Substitutions in a minibinder against a DUF397 domain-containing protein

The starting design is an 81-residue helical minibinder that lays its third helix across the strands and helices of its target, a DUF397 domain-containing protein.

Target: MLKTYNGMPATELRGARWHKSRRSNSQGNCVEMAELPGGAVAMRNSRYPEGPALIYTRPEIRALILGAKEGDFDPLIAAN

Starting design: SKKMKKLTKKTFKELNKAFAKIAKKHFGFSDKTVDEVFDYGYELAIAMGAGYYDENDPKDIKLFLLLVLYAAALDYKRKKQ

Here is the predicted structure of the unmutated complex.
Amino acid sequence: MLKTYNGMPATELRGARWHKSRRSNSQGNCVEMAELPGGAVAMRNSRYPEGPALIYTRPEIRALILGAKEGDFDPLIAAN
Amino acid sequence: SKKMKKLTKKTFKELNKAFAKIAKKHFGFSDKTVDEVFDYGYELAIAMGAGYYDENDPKDIKLFLLLVLYAAALDYKRKKQ
Repeated sequence: MLKTYNGMPATELRGARWHKSRRSNSQGNCVEMAELPGGAVAMRNSRYPEGPALIYTRPEIRALILGAKEGDFDPLIAAN
Repeated sequence: SKKMKKLTKKTFKELNKAFAKIAKKHFGFSDKTVDEVFDYGYELAIAMGAGYYDENDPKDIKLFLLLVLYAAALDYKRKKQ
């Protein structure tokens, strides 16, 4: 059984398909995410792909998504 | 050569303010706990390579840091139970 934890090396997530948001020329500033078995999501810095990954469980990623839809993160994201 | 950079004072202040609101709404943290988690999350962000972000290329640096701080809050909650 693969045990996941925040801060684990992203390279230990074998078989992960990392997806980068490439809306703006792919300058390497993007969060990369991979869906894990069971619906969890791993996240890493695209500029440090061998570095630590963060793991969000399905309930945790759901809370993040719902918070985003409610505008909880809009002040930070909208402030350019 | 290393291209690690600190966050600007403005970005740091904005991130802290946004995180405090999220931490209180999503986790019920006191102001003291928000400060402790923010310090932990900042160190976590450095470990994840936040210093490789270039301010001349500002896309998603704030979102990246917020996601890291959200994970730090989750870790804090787990460890304090």

On that helix, the binder's Phe64, Leu67 and Val68 cover a hydrophobic patch formed by the target's Val31, Met43, Leu54 and Leu64. The binder's first helix rests against target Phe73 and Leu76, while the end of its second helix and the following loop meet target Asn45. All structures here are computed, and every change in binding reflects how a structure prediction model rates the interface, with nothing measured.

Each candidate alters the binder and is compared with the best design so far. Binder Gly49, in the loop, makes a backbone hydrogen bond to target Asn45. What does Gly49→Leu do?

Prediction: It is expected to reduce affinity, and the model cannot place the binder with confidence. Glycine permits backbone angles that other residues resist, which this turn may need.

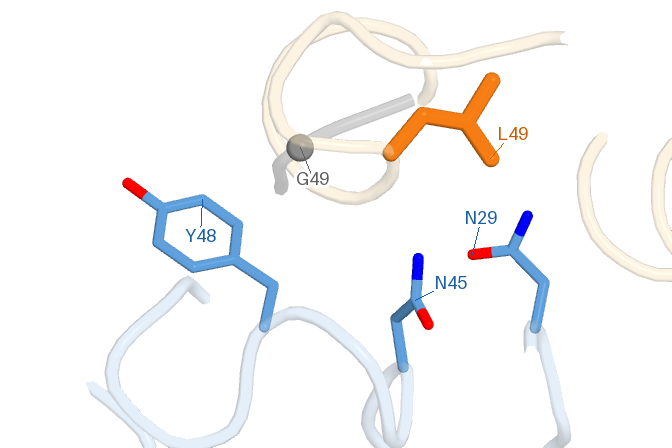
Gly49→Leu near target Asn29, Asn45 and Tyr48, with the old side chain gray, the new one orange and target residues blue. These views use one predicted model apiece and draw its polar contacts as dashes; a bond that most other predictions lack is treated as absent in the text.

How does an aromatic ring fare at the same spot beside target Asn45, with Gly49→Trp?

Prediction: This too is a poorer predicted binder, with an uncertain pose. Both results suggest a turn with little tolerance for a bulky side chain.

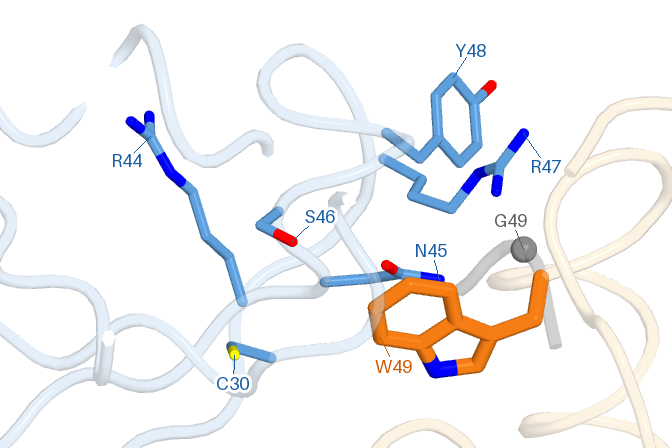
Gly49→Trp overlaid on the earlier pose, near target Asn45, Arg47 and Tyr48.

In the third helix, binder Leu63 touches target Ile77, and binder Tyr70 lies against target Leu64. What follows from Leu63→Met together with Tyr70→Pro?

Prediction: The pair is predicted to diminish binding sharply, and no reliable complex emerges. Proline lacks the amide hydrogen a helix needs and is the likelier cause, though the two effects cannot be separated.

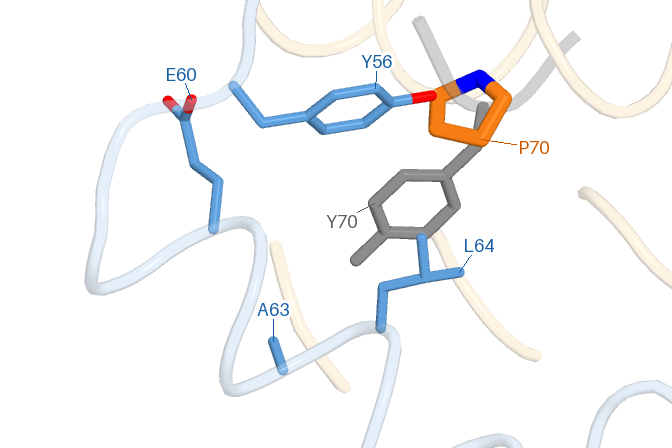
Tyr70→Pro beside target Tyr56, Glu60, Ala63 and Leu64.

Binder Phe64 rests on target Val31, Met43 and Asn45. What happens with Phe64→Glu?

Prediction: Expected affinity falls steeply, and the binder's position becomes uncertain. A carboxylate on this largely hydrophobic surface would probably give up water without gaining a countercharge.

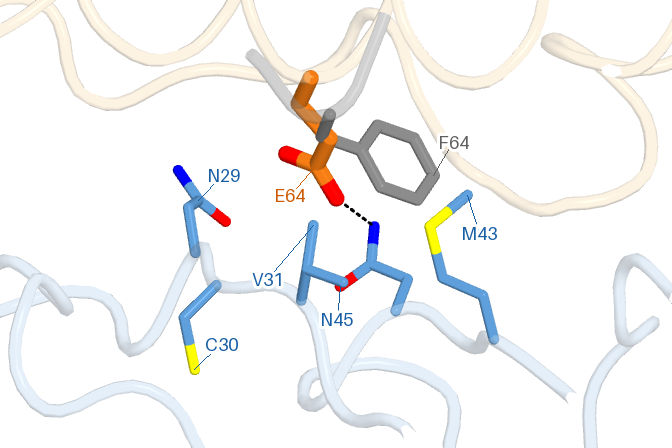
Phe64→Glu facing target Val31, Met43 and Asn45.

One turn along, binder Leu67 contacts target Val31, Met43 and Leu64, and its backbone hydrogen-bonds to target Tyr56. What about Leu67→Val?

Prediction: The candidate is a poorer predicted binder and has no dependable pose. Valine is still hydrophobic, but it is shorter and less suited to a helix, so it may leave the pocket underfilled.

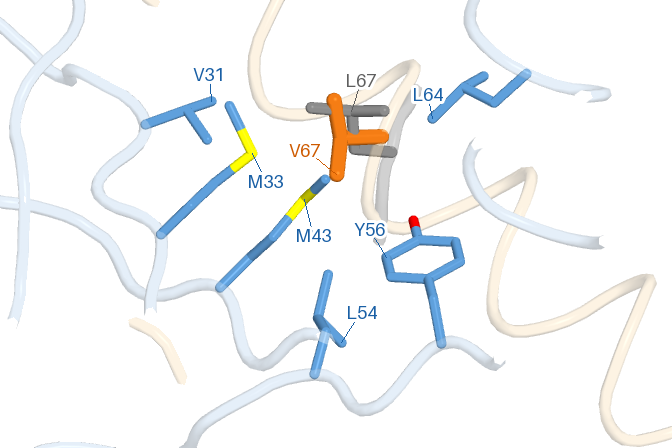
Leu67→Val among target Val31, Met43, Tyr56 and Leu64.

Binder Met48, ending the second helix, covers target Met43, Pro52 and Leu54 and makes a backbone hydrogen bond to target Asn45. Binder Asp57, in the loop, touches target Gln27. What comes of Met48→Ser with Asp57→Tyr?

Prediction: Together they are expected to reduce affinity, and the model settles on no clear arrangement. Serine would uncover the surface that methionine buried, although the new tyrosine may contribute.

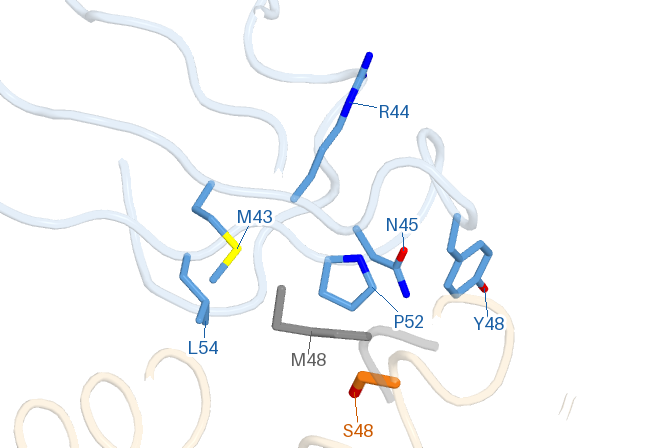
Met48→Ser superimposed on the earlier pose, near target Met43, Pro52 and Leu54.

Binder Leu66, in the third helix, leans on target Phe73 and Leu76. What is the effect of Leu66→Phe?

Prediction: Predicted binding is essentially unchanged, and the starting design stays. The ring meets the same target residues, suggesting that either hydrophobic side chain serves. Elsewhere, binder Ile61 reaches target Asn29, while binder Met48 leaves target Met43 and the Gly49 backbone bond disappears.

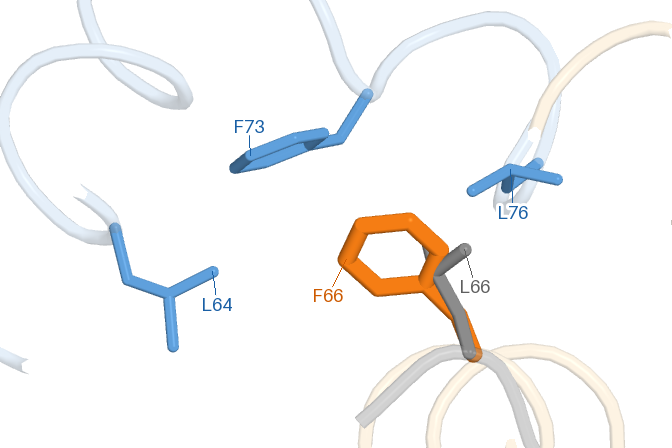
Leu66→Phe next to target Leu64, Phe73 and Leu76.

Farther along the helix, binder Ala71 sits against target Leu54 and Tyr56. How does Ala71→Gln compare?

Prediction: It is predicted to boost binding and is carried forward. Glutamine keeps those contacts and adds a hydrogen bond to target Asn6, although binder Lys25 loses its salt bridges to target Glu70 and Asp72. A longer side chain with a polar tip seems to suit this border between hydrophobic and polar surface.

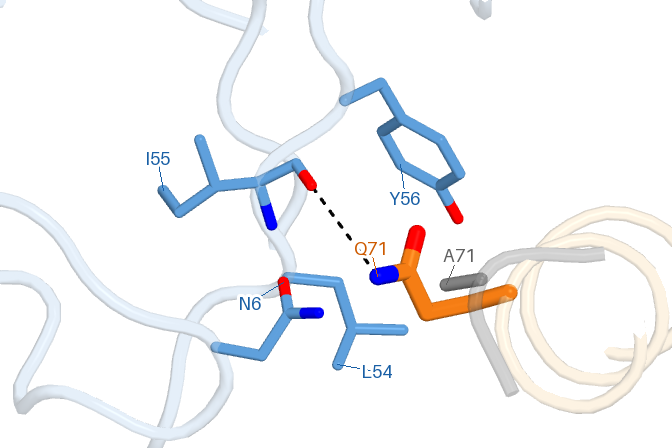
Ala71→Gln with target Asn6, Leu54, Ile55 and Tyr56.

Back in the loop, binder Ala50 only grazes target Asn29 and Asn45. What does Ala50→Ser do?

Prediction: This is a much poorer predicted binder, which the model cannot seat reliably. Such faint contacts do not explain so large an effect; the loop's own shape may be sensitive.

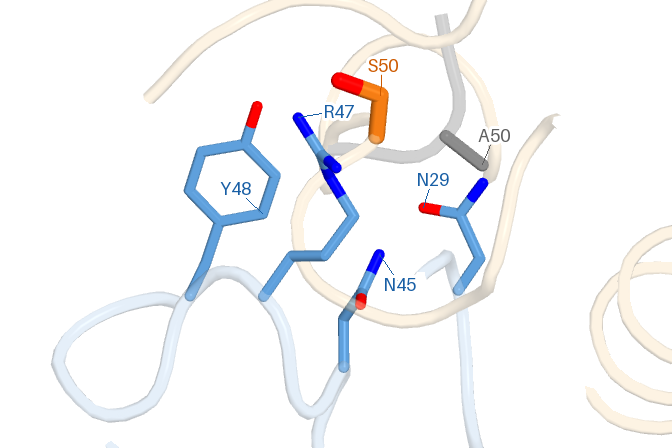
Ala50→Ser laid over the earlier pose, near target Asn29, Asn45 and Arg47.

And what of a negative charge beside those same target asparagines, with Ala50→Glu?

Prediction: Expected affinity again drops greatly, and the pose is in doubt. Since neutral serine also fares badly, charge alone is an unlikely explanation. The loop may need a small nonpolar residue.

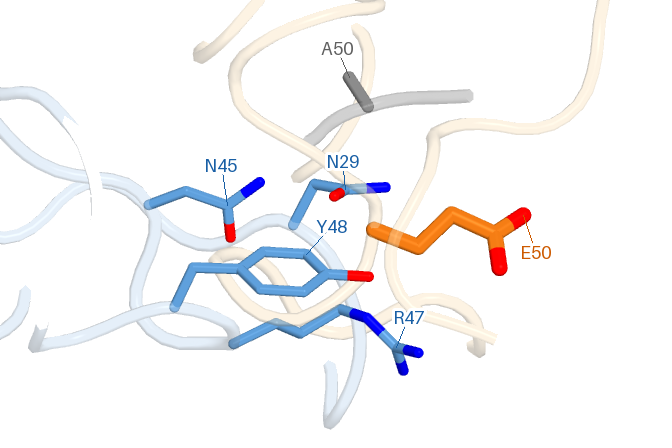
Ala50→Glu overlaid on the earlier pose, beside target Asn29, Asn45 and Arg47.

In the best design so far, binder Tyr70 lies against target Tyr56, Glu60 and Leu64 and hydrogen-bonds to the Glu60 backbone. What happens with Tyr70→Lys?

Prediction: It is predicted to diminish binding severely, leaving no trustworthy pose. Lysine could in principle pair with the glutamate, but the ring's broad packing surface appears to matter more.

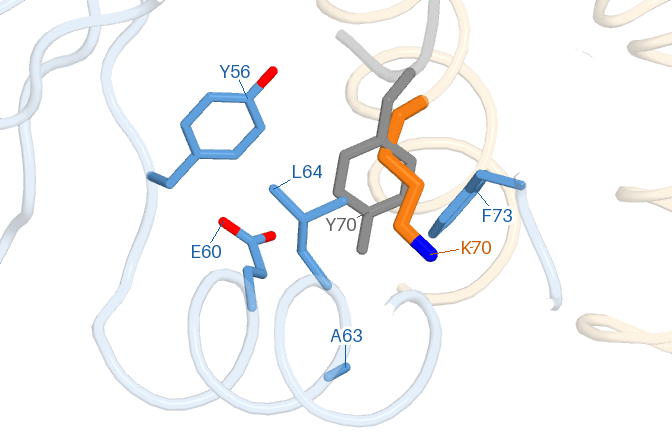
Tyr70→Lys near target Tyr56, Glu60, Leu64 and Phe73.

A turn later, binder Leu74 touches target Glu60. What follows from Leu74→Asn?

Prediction: The substitution is expected to enhance affinity greatly and joins Gln71 in the best design so far. Asparagine still touches Glu60, and binder Lys25 regains its salt bridge to target Asp72, among other shifts. A compact polar amide may be a better neighbor for a carboxylate than leucine, though the contacts hardly explain the size of the gain.

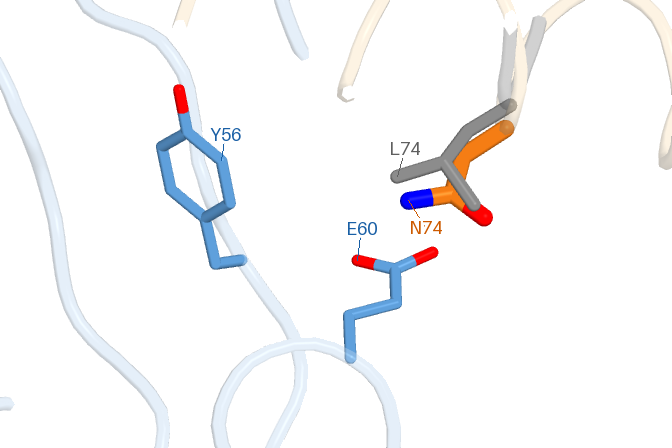
Leu74→Asn alongside target Tyr56 and Glu60.

Binder Tyr53, in the loop, now just brushes target Cys30 and Arg47. Binder Gln71 lies on target Leu54 and Tyr56 and hydrogen-bonds to target Glu60 and the Ile55 backbone. What comes of Tyr53→Phe with Gln71→Ala?

Prediction: The result is a poorer predicted binder. Phenylalanine settles against target Cys30 and Asn45, while alanine keeps the packing at position 71 but loses the hydrogen bonds. That fits glutamine's earlier benefit, although the missing tyrosine hydroxyl may also count.

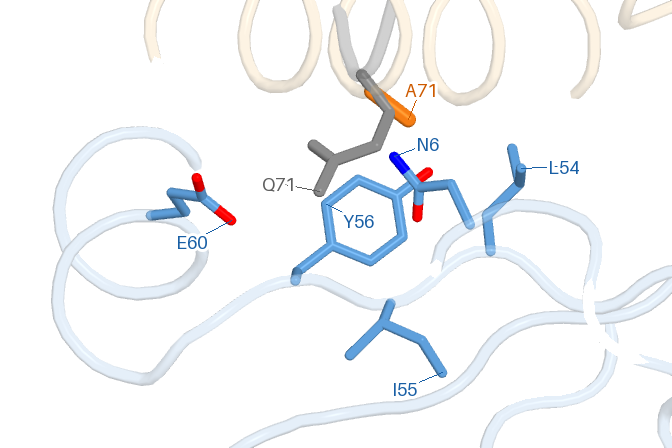
Gln71→Ala facing target Leu54, Ile55, Tyr56 and Glu60.

What if only the tyrosine skimming target Cys30 and Arg47 changes, through Tyr53→Ile?

Prediction: Predicted binding weakens. Isoleucine makes only glancing contact with target Cys30 and Asn45, while binder Leu63 and Leu66 lose touch with target Val31 and Ile77, respectively. Those contacts also vanish in the preceding candidate, so tyrosine may help position the binder indirectly.

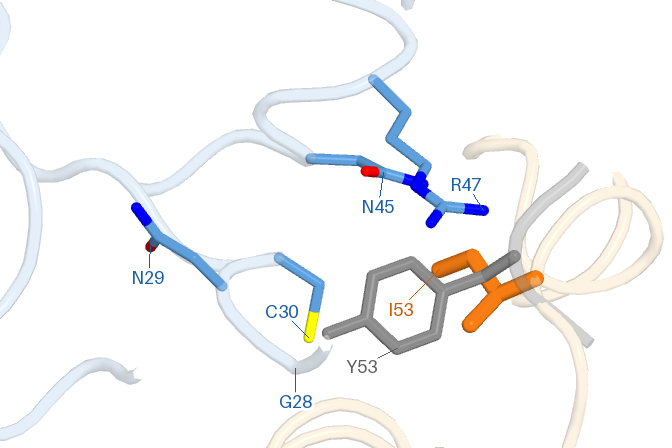
Tyr53→Ile near target Asn29, Cys30, Asn45 and Arg47.

Consider that tyrosine again, along with binder Asn74, which rests against target Glu60. How does Tyr53→Trp with Asn74→Arg fare?

Prediction: The combination is expected to reduce affinity drastically, and the complex is no longer well defined. Either larger side chain could crowd its surroundings, and any attraction between arginine and Glu60 seems insufficient to compensate.

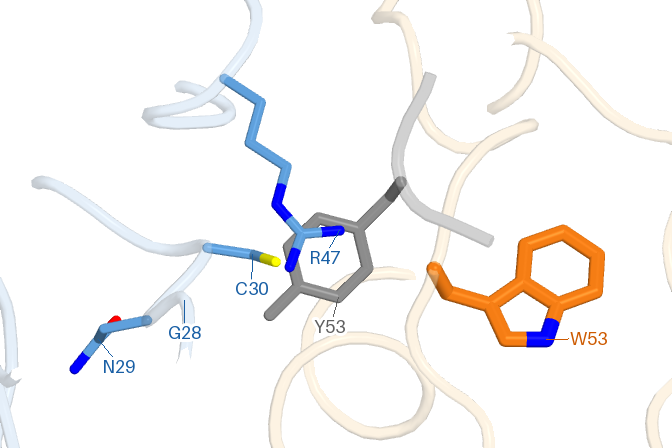
Tyr53→Trp beside target Asn29, Cys30 and Arg47.

Binder Ala50 now has only a light contact with target Asn45. What does a positive charge do, through Ala50→Lys?

Prediction: It is predicted to diminish binding. The binder shifts, leaving lysine just within reach of target Tyr48. Binder Leu44 comes off target Leu54, and binder Met48 leaves target Met43 and Asn45 while meeting target Gly7. As with serine and glutamate, a larger, more polar residue seems to disturb this loop.

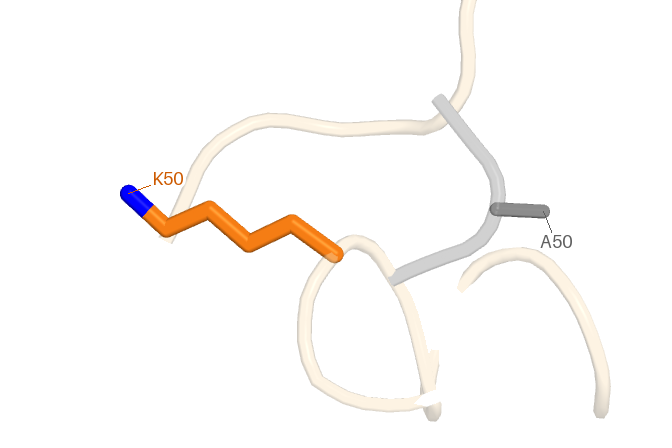
Ala50→Lys with the old binder laid onto the new pose and no target residue near enough to draw.

Binder Met48 still covers target Met43, Pro52 and Leu54, and binder Asp75, in the third helix, hydrogen-bonds to target Asn6. What about Met48→Ile with Asp75→Lys?

Prediction: This is a far poorer predicted binder, with no convincing placement. Branched isoleucine may lack methionine's reach, and lysine cannot accept a hydrogen bond as aspartate does. Either could be responsible.

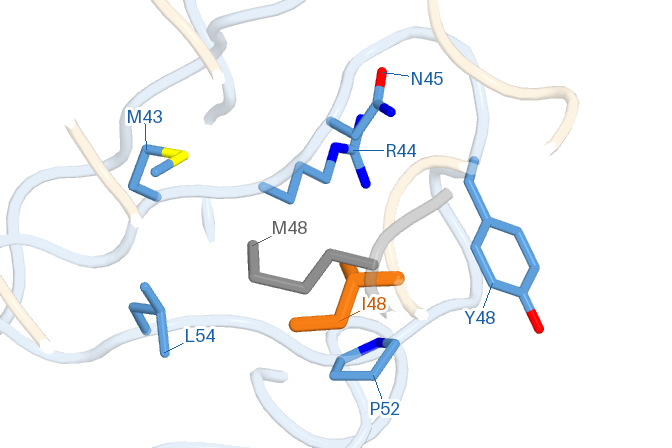
Met48→Ile superimposed on the earlier pose, near target Met43, Pro52 and Leu54.

Binder Tyr70 now contacts target Leu64 and Phe73, and binder Arg78, near the helix's end, forms a salt bridge with target Glu60. What happens with Tyr70→Trp and Arg78→Lys?

Prediction: The pair is expected to enhance affinity, and both are kept. Tryptophan spreads across target Tyr56, Ala63, Leu64 and Phe73 and hydrogen-bonds to the Glu60 backbone, while lysine preserves the salt bridge. The binder's loop region also gains contacts with target Ser26 and Asn29, though the Gly49 backbone bond is lost. The larger ring is a plausible cause, but neither substitution is tested alone.

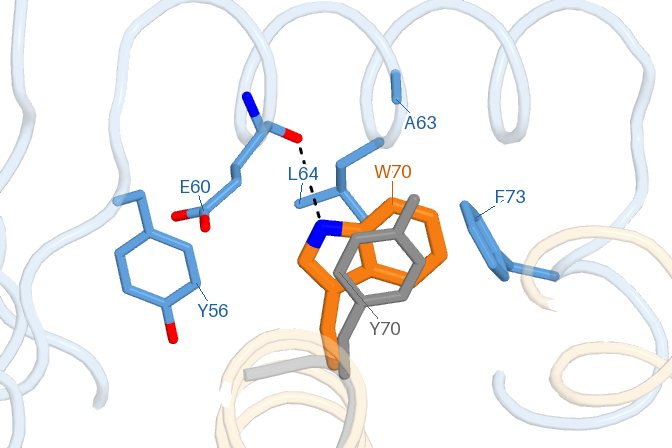
Tyr70→Trp against target Tyr56, Glu60, Ala63, Leu64 and Phe73.

The best design overall carries Tyr70→Trp, Ala71→Gln, Leu74→Asn and Arg78→Lys, all in the third helix. It is a far better predicted binder than the start, and its interface is modelled with confidence.

Final design: SKKMKKLTKKTFKELNKAFAKIAKKHFGFSDKTVDEVFDYGYELAIAMGAGYYDENDPKDIKLFLLLVLWQAANDYKKKKQ

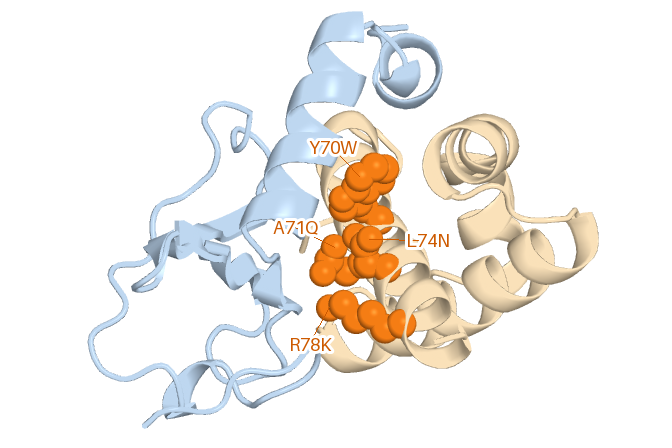
The final complex, with the target pale blue, the binder pale orange and the side chains that differ from the start as orange spheres.

For this target, the predictions favor a hydrophobic center with a polar rim. Binder Phe64 and Leu67, and probably Met48, supply the nonpolar bulk over target Val31, Met43 and Leu54. Position 70 favors a large aromatic ring against target Leu64 and Phe73, while position 66 accepts leucine or phenylalanine. Toward target Glu60 and Asn6, the favored arrangement has glutamine at 71 and asparagine at 74, with Asp75 and a positive charge at 78 retained.

In the binder's loop, the predictions favor keeping Gly49, Ala50 and Tyr53, however slight their contacts look. They argue against bulk at 49, polar or charged residues at 50, a shorter side chain at 67, charge at 64 or 70, and probably proline within the main binding helix.